The site on this target is crowded with arginines, and a binder has to answer their positive charge without burying charges it cannot pair. Acidic residues sit among the arginines, so a positive side chain on the binder may find a partner or a repulsive neighbor within a short distance. Threaded through this charged surface are a few greasy patches that offer little to a polar group. The target is a DUF2799 domain-containing protein from Vibrio, and the binder is a minibinder of 83 residues. Every structure and every binding effect described here was computed; none was measured.

Target sequence: MKYLSPMILLLLVGCSSTTPPSSNDSMEWKQYGMQQAEAGDTKLSMQEFNNGDELYVAYSNGYEAGRSNYCAQDAFSLGESRRYYRGICDDVDDRFRREYELGRTAKGSKRY

Starting binder sequence: SLEEEVEELAKALRKVYKYERIAKKDPSKEEKALKHKRKLLEMIEDNPELFEEFFKRVEDQTSSKSAAELIRKDFEEIIKEFQ

Predicted structure:
């Protein structure tokens, strides 16, 4: 019986909320970008991405589609939930941050 | 209580924002959007304490001072619209 090589240990682990694909399939990278944005995570720069220009284009296209989906949600409800908002909609819809802040205000942080 | 009134004012402003977006897409909803603006203004009519406490809470809770300033600006523009 042969073990698969120790090179499996080179698999990258560790996006904050999703696991990056282990392949060169552009569709998988597009889906990864979409999942990142739908989780509210900031977009990787080309340098942070570090998987080549063509895969970055796919990642970026997926990310922007996911950002559109994320920014369509009810920002007030997000603010009421006190979930962290990392600002990914600020360039897309400046009303998103304002409605998020109203939601935080409506629930009110209890002060001791 | 004033804290409860602040929470209700935030919800009323949410409806103003919501119906502004709806009316942009569907002009037949413009009268409903104006109705929500009137209801917002009725809540602060003769109640300057509520108006000021609301913005104090927004500024205290905000993760963005520029967003808090824009919320104040939006509210002031609504007041001006109905003068």
């Amino acid at each position: 019986m042969k073990y698969l090589s120790p090179m499996i240990l080179l698999l990258l682990v560790g996006c904050s909320s999703t696991t990056p694909p282990s392949s060169n399939d552009s569709m998988e990278w597009k889906q990864y970008g979409m999942q990142q944005a739908e989780a509210g995570d900031t977009k990787l720069s080309m340098q942070e991405f570090n998987n080549g220009d063509e895969l970055y284009v796919a990642y970026s296209n997926g990310y922007e589609a996911g950002r559109s989906n994320y920014c369509a949600q009810d920002a007030f409800s997000l603010g009421e939930s006190r979930r962290y908002y990392r600002g990914i909609c600020d360039d897309v819809d400046d009303r998103f941050r304002r409605e998020y802040e109203l939601g935080r205000t409506a629930k009110g942080s209890k002060r001791y | 209580s004033l804290e409860e009134e602040v929470e209700e004012l935030a919800k009323a402003l949410r409806k103003v924002y919501k119906y502004e977006r709806i009316a942009k897409k569907d002009p037949s909803k413009e009268e409903k959007a104006l109705k929500h603006k009137r209801k917002l203004l009725e809540m602060i009519e003769d109640n300057p304490e509520l108006f000021e406490e609301f913005f104090k809470r927004v500024e205290d809770q905000t993760s963005s001072k520029s967003a808090a300033e824009l919320i104040r600006k939006d509210f002031e523009e609504i007041i001006k619209e109905f003068q």

On the target, the arginines are R82, R95, R97, R98 and R104, the acids are D74, D93, E99 and E101, and the greasy spots include F76, L102 and A106. The starting binder, which was the first baseline, met this surface with helix 1, helix 3, helix 4 and the loop between the last two.

The first variant carried R21->K/A67->I. In the baseline, the binder's R21, in helix 1, formed a salt bridge with the target's E99 but also lay against R95, a like charge. A67, in helix 4, rested on the target's R97. The pair was predicted to bind about as well as the baseline, which was kept. K21 paired with the target's D93 instead, and I67 touched both R97 and E101, while the binder's S63 lost its hydrogen bonds to E101. New contacts and lost ones may simply have offset each other.

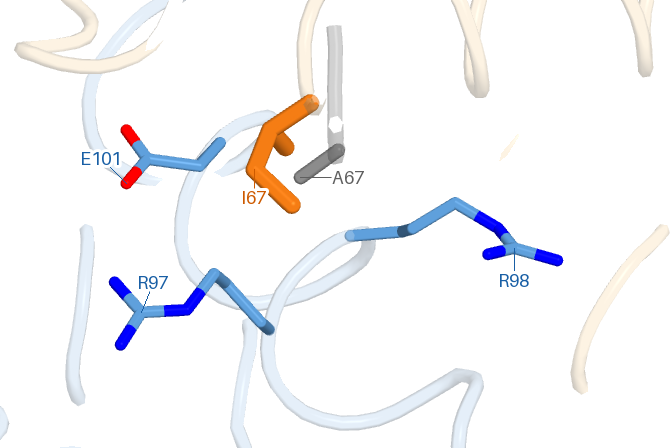
The A67->I substitution near target residues R97, R98 and E101, with the old side chain in gray, the new one in orange and the target's residues in blue. Only one of the repeated predictions is pictured each time, with dashes for its possible hydrogen bonds; the discussion ignores those that don't recur across predictions.

The next variant was D74->R. The binder's D74, in helix 4, formed a salt bridge with the target's R98. The variant was predicted to bind far more weakly, so the baseline stood. The model gave no trustworthy placement for R74. The likely reason is charge: an arginine here puts positive beside positive where there had been an attractive pair.

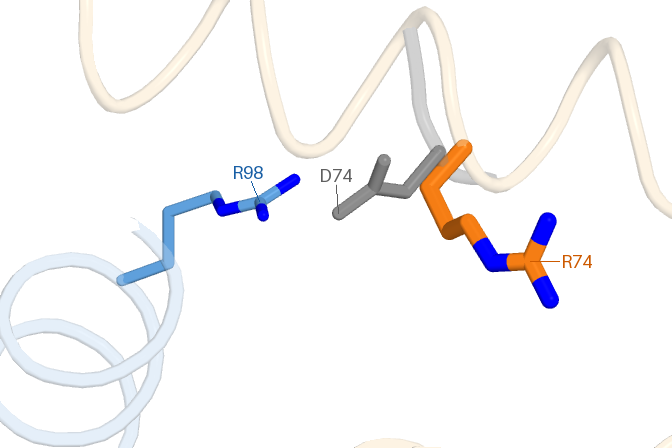
The D74->R substitution, laid onto the earlier design's pose, beside target residue R98.

Y17->I/S64->Q changed helix 1 and the loop before helix 4. The binder's Y17 lay against the target's E99 and L102, and S64 against R97. Predicted binding was essentially unchanged, and the baseline stayed in place. I17 kept only slight contact with E99 and L102, whereas Q64 added a hydrogen bond to R97. The smaller side chain's loss may have been balanced by the polar gain, but the two substitutions were not tested apart.

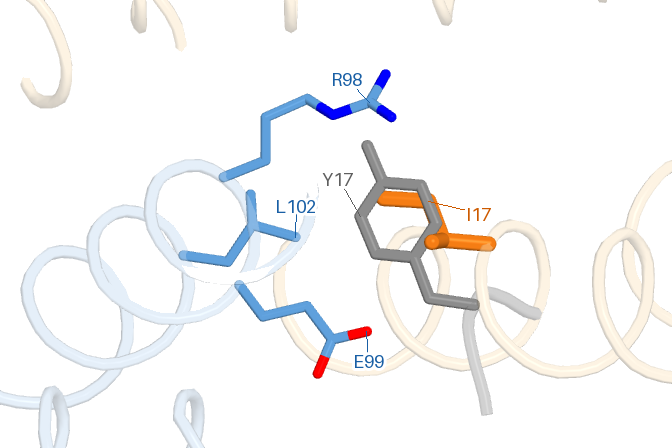
The Y17->I substitution near target residues R98, E99 and L102.

Helix 3 was altered next, with F54->Y/V58->A. The binder's F54 rested on the target's L102, and V58 on T105. This variant, too, was predicted to bind about as well as the baseline, and it was not carried forward. Y54 now met T105 rather than L102, and A58 made only marginal contact with T105. Tyrosine keeps an aromatic ring, which may have helped to cover for the trimmed valine.

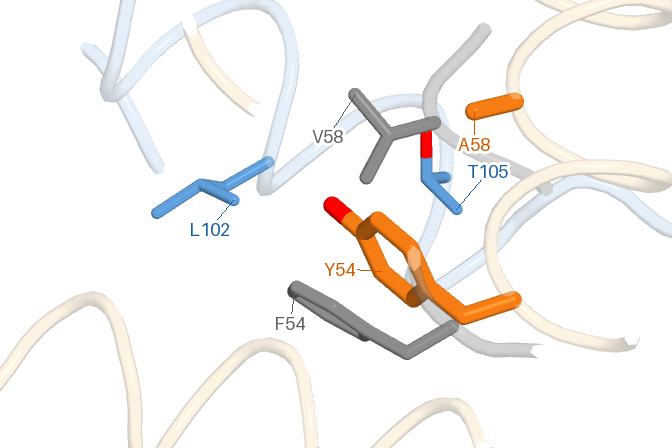
The F54->Y/V58->A substitutions near target residues L102 and T105.

D74->N returned to the binder's salt bridge with the target's R98, this time with a side chain close to aspartate in size but without its charge. It was predicted to bind worse than the baseline, though the drop was smaller than with arginine, and the baseline remained. N74 had no reliable modelled position. Since size barely changed, the missing negative charge is the probable cause.

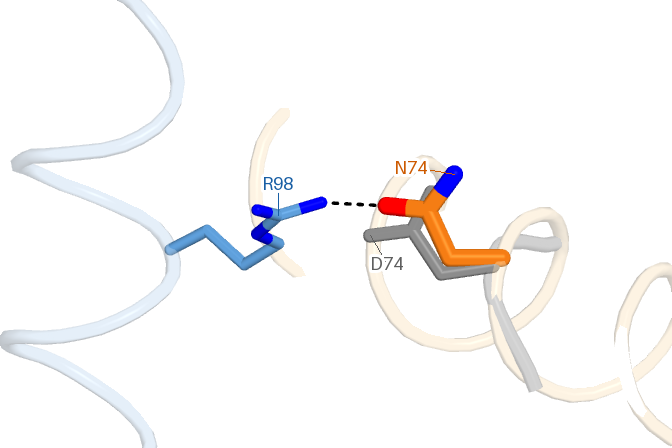
The D74->N substitution beside target residue R98.

L13->E was made in the middle of helix 1, where the binder's L13 lay against the target's L102. The variant was predicted to bind far worse, and the baseline was retained. No dependable contacts could be assigned to E13. A charged side chain facing a leucine gives up greasy contact and gets no partner there, which probably accounts for much of the loss.

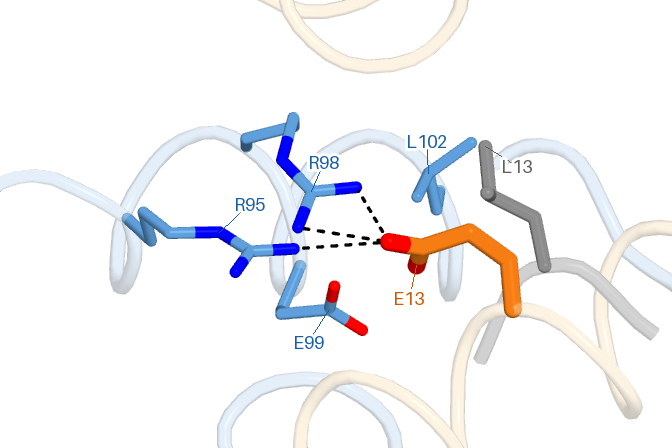
The L13->E substitution near target residues R95, R98, E99 and L102.

Q61->W/A67->E paired a change in helix 3 with one in helix 4. The binder's Q61 made a side-chain hydrogen bond to the target's R82 and a backbone hydrogen bond to R104, and it also touched G108; A67 rested on R97. Together the substitutions were predicted to bind more weakly, leaving the baseline as it was. Neither new side chain could be placed with confidence. The bulk of tryptophan is one possible cause, but the pair does not show which substitution did the harm.

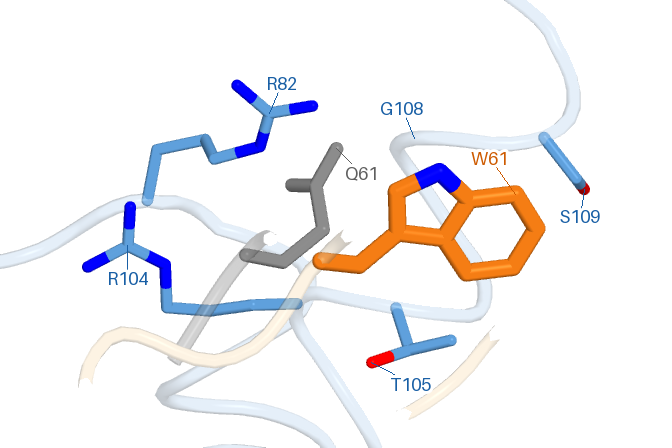
The Q61->W substitution near target residues R82, R104, T105, G108 and S109.

S63->A removed a hydroxyl from the loop between helices 3 and 4. The binder's S63 had side-chain hydrogen bonds to the target's R97 and E101, plus a backbone hydrogen bond to E101. Even so, the variant was predicted to bind about as well, and the baseline did not change. A63 made only faint contact with E101, while the binder's R57 reached G108 and T62 reached E101. Those new contacts may have made up for the lost hydrogen bonds.

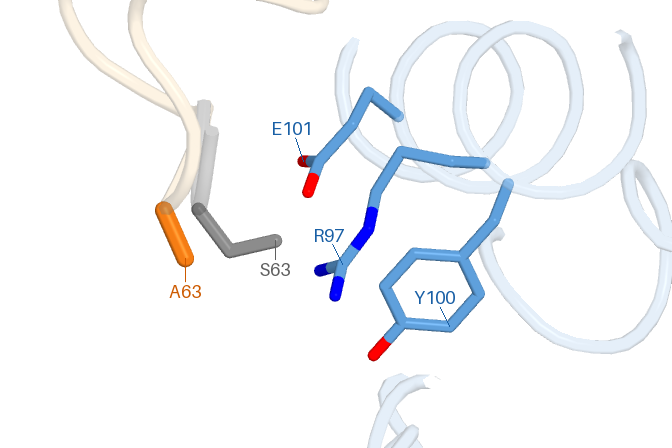
The S63->A substitution near target residues R97, Y100 and E101.

Q61->F tested an aromatic side chain at position 61 by itself. The binder's Q61 still had its hydrogen bonds to the target's R82 and R104 and its contact with G108. Predicted binding held level, and the baseline was kept. F61 lay against R82 and preserved the backbone hydrogen bond to R104. An aromatic ring can rest favorably on an arginine, which may have compensated for the lost side-chain hydrogen bond.

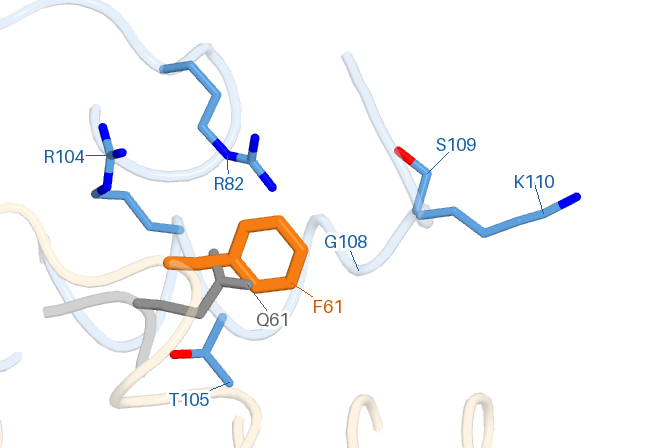
The Q61->F substitution near target residues R82, R104, T105, G108, S109 and K110.

R57->T/I71->Q touched helices 3 and 4. The binder's R57 lay against the target's T105, and I71 against R98 and L102. The variant was predicted to bind worse, so neither substitution was carried forward. Neither T57 nor Q71 had a trustworthy position. A shorter side chain at 57 and a polar one facing L102 could each have cost something, and their shares cannot be separated.

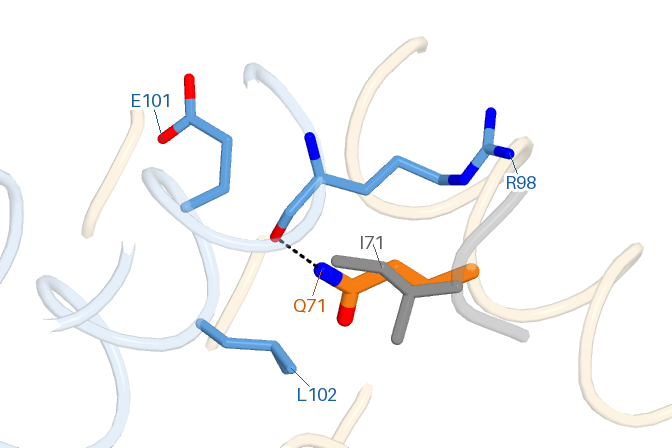
The I71->Q substitution near target residues R98, E101 and L102.

D60->T changed a helix 3 residue that had no steady contact with the target. It was predicted to bind about as well as the baseline, which stayed as it was. T60 had no steady contact either, although the binder's neighboring T62 now touched the target's E101. With so little target surface within reach, this position probably had little to change.

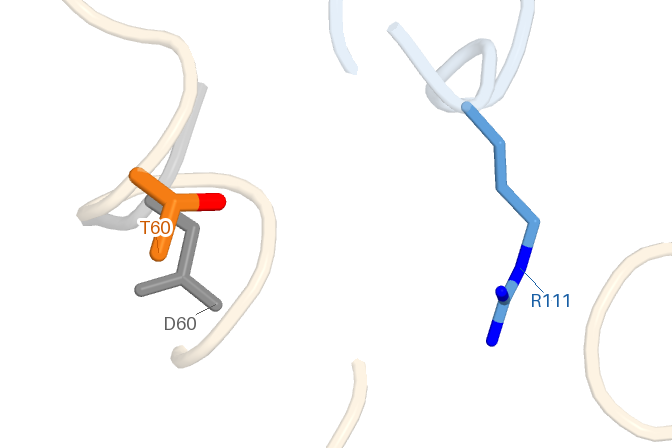
The D60->T substitution, with target residue R111 shown.

R14->K swapped one positive side chain for another in helix 1. The binder's R14 formed a salt bridge with the target's D74 and lay against F76. Predicted binding was again unchanged, and the baseline held. K14 kept both contacts, which suggests that the positive charge matters more here than the exact group carrying it.

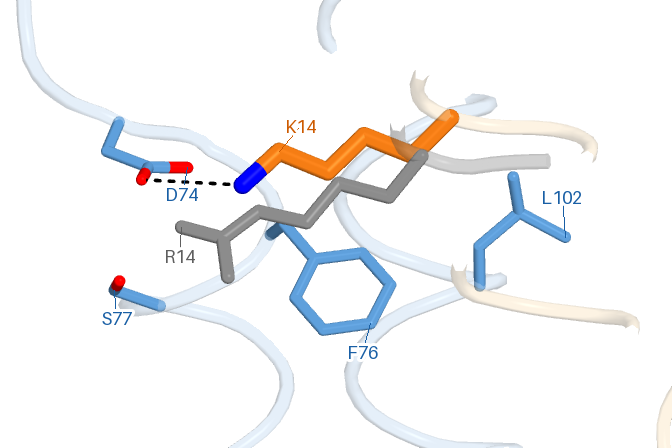
The R14->K substitution near target residues D74, F76, S77 and L102.

A10->D/T62->K combined a helix 1 change with one in the loop after helix 3. The binder's A10 rested on the target's A106, and T62 only grazed E101. The variant was predicted to bind far more weakly and was set aside. Neither new side chain could be placed reliably. An aspartate against a greasy spot is the more obvious liability, since a lysine near E101 has a plausible partner, but the pair leaves that unproven.

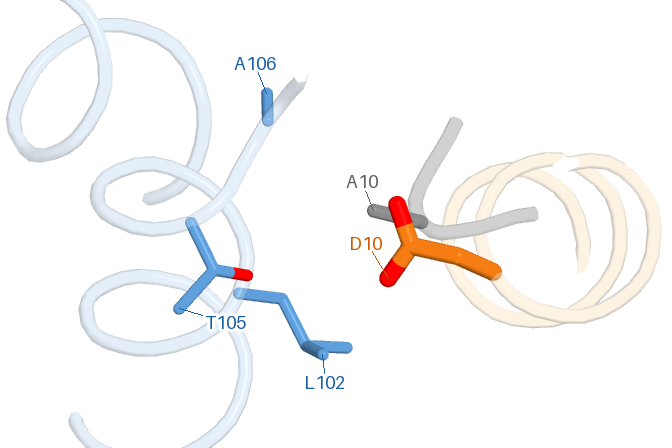
The A10->D substitution near target residues L102, T105 and A106.

Q61->E/S64->D put two acids near the target's arginines. The binder's Q61 had hydrogen bonds to R82 and R104 and touched G108, while S64 lay against R97. This variant was predicted to bind more tightly and became the new baseline, so both substitutions were carried forward. E61 formed a salt bridge with R82, kept its backbone hydrogen bond to R104, and gained side-chain hydrogen bonds to S109; D64 formed a salt bridge with R97. Elsewhere, the binder's A10 gained L102, but R21 lost its contact with R95 and I71 its contact with L102. Opposite charges probably helped, though the contribution of each acid is unknown.

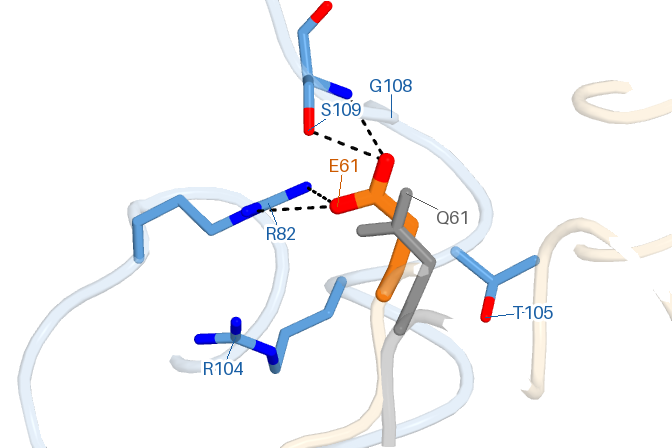
The Q61->E substitution near target residues R82, R104, T105, G108 and S109.

A10->I was built on that new baseline, where the binder's A10 touched the target's L102 and A106. It was predicted to bind better still, and it became the baseline in turn. I10 spanned F76, L102, T105 and A106. Nearby, the binder's E7 used its side chain to hydrogen-bond to the backbone of K107, and Y17 reached R95, while E61 lost G108. The larger greasy side chain likely covered more of this mostly nonpolar pocket.

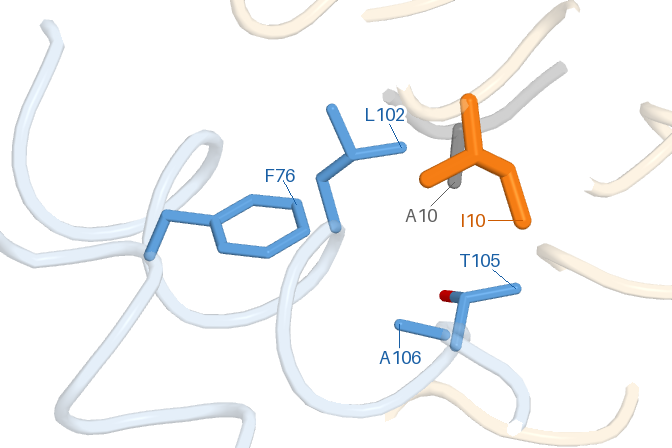
The A10->I substitution near target residues F76, L102, T105 and A106.

K24->M/K65->E changed helix 1 and helix 4. Neither lysine had a steady contact in the current baseline, although the binder's K24 had sat near the like-charged R95 in the starting design. The pair was predicted to bind more tightly, and both substitutions entered the baseline. M24 lay against the target's R95, as did the binder's E20 and R21; Y17 moved from R95 to R98, and D64 lost its contact with R97. E65 still had no steady contact. Replacing a positive side chain near R95 with a neutral, greasy one is a reasonable explanation, but K65->E was not isolated.

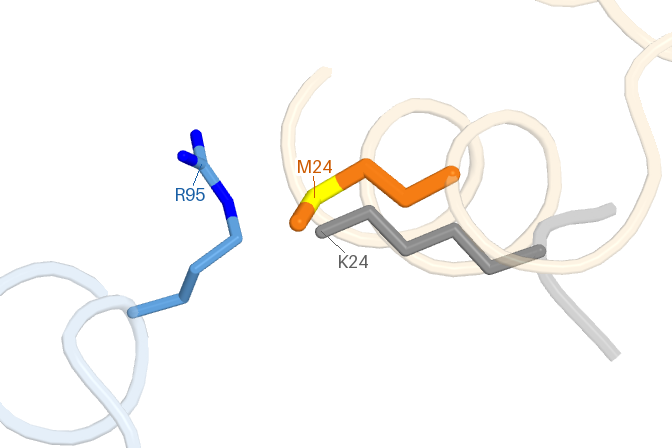
The K24->M substitution beside target residue R95.

R21->V was tried on this improved baseline. The binder's R21 now formed salt bridges with the target's D93 and E99 and lay against R95 and E99. The variant was predicted to bind worse, and the baseline was kept. V21 touched only R95. The binder's R14 turned to E99 and gave up its salt bridge with the target's D74, while I10 lost L102. Valine cannot pair with the two acids, which is the likeliest source of the loss.

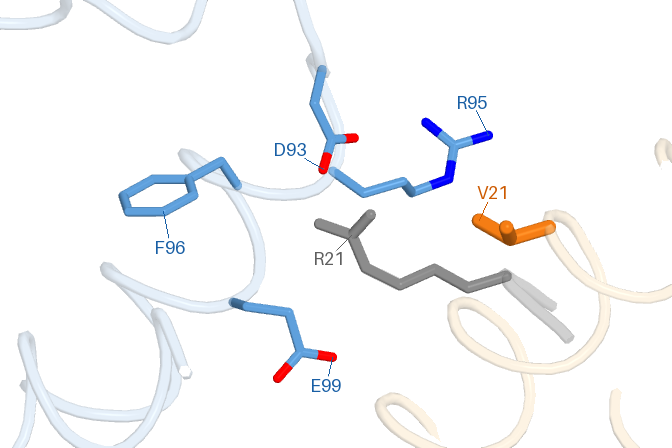
The R21->V substitution near target residues D93, R95, F96 and E99.

The best design overall was therefore the one carrying Q61->E/S64->D/A10->I/K24->M/K65->E. It was predicted to bind far better than the starting design.

Final binder sequence: SLEEEVEELIKALRKVYKYERIAMKDPSKEEKALKHKRKLLEMIEDNPELFEEFFKRVEDETSDESAAELIRKDFEEIIKEFQ

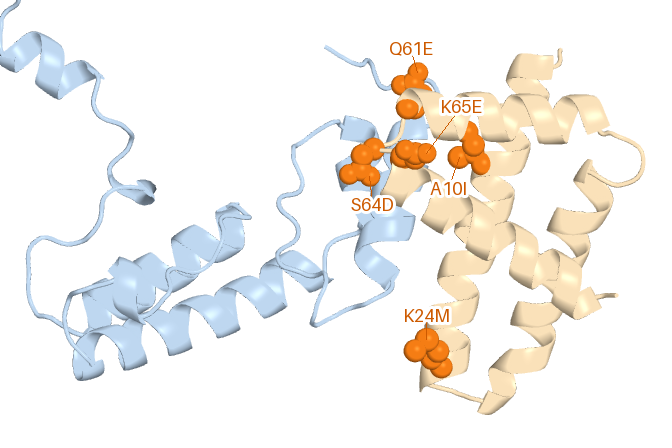
The whole final complex, with the target in pale blue, the binder in pale orange, and the side chains that differ from the starting design as orange spheres.

For this target, the predictions favor a binder that matches each patch with its own chemistry. Helix 1 carries the greasy core. Position 10 favors a larger nonpolar side chain such as isoleucine, reaching F76, L102, T105 and A106 on the target, and position 13 favors leucine against L102. Glutamate at 13 was heavily penalized, and aspartate at 10 was part of a pair that fared just as badly.

The same helix also needs positive charge in the right places. At position 14, arginine and lysine served equally well opposite the target's D74. Position 21 favors a positive side chain that can reach D93 or E99: lysine was tolerated alongside another change, while valine weakened predicted binding. Near R95, by contrast, the methionine at 24 looks preferable to lysine, with the caution that it arrived together with K65->E.

Acids belong opposite the arginines. Aspartate at 74, facing R98, has the clearest support, because losing its charge hurt and reversing it hurt more. Glutamate at 61, facing R82, came with an improvement, but shared it with aspartate at 64. Phenylalanine at 61 was tolerated; tryptophan appeared only in a losing pair.

Other positions look more forgiving. Alanine at 63 cost nothing noticeable despite the lost hydrogen bonds, and 60 seems nearly indifferent. Positions 57 and 71 deserve care, since changing both weakened predicted binding without showing which mattered. What the predictions most clearly advise against is a charge set on the greasy patch, a positive side chain facing R98, or the loss of the positive charge that answers D93 and E99.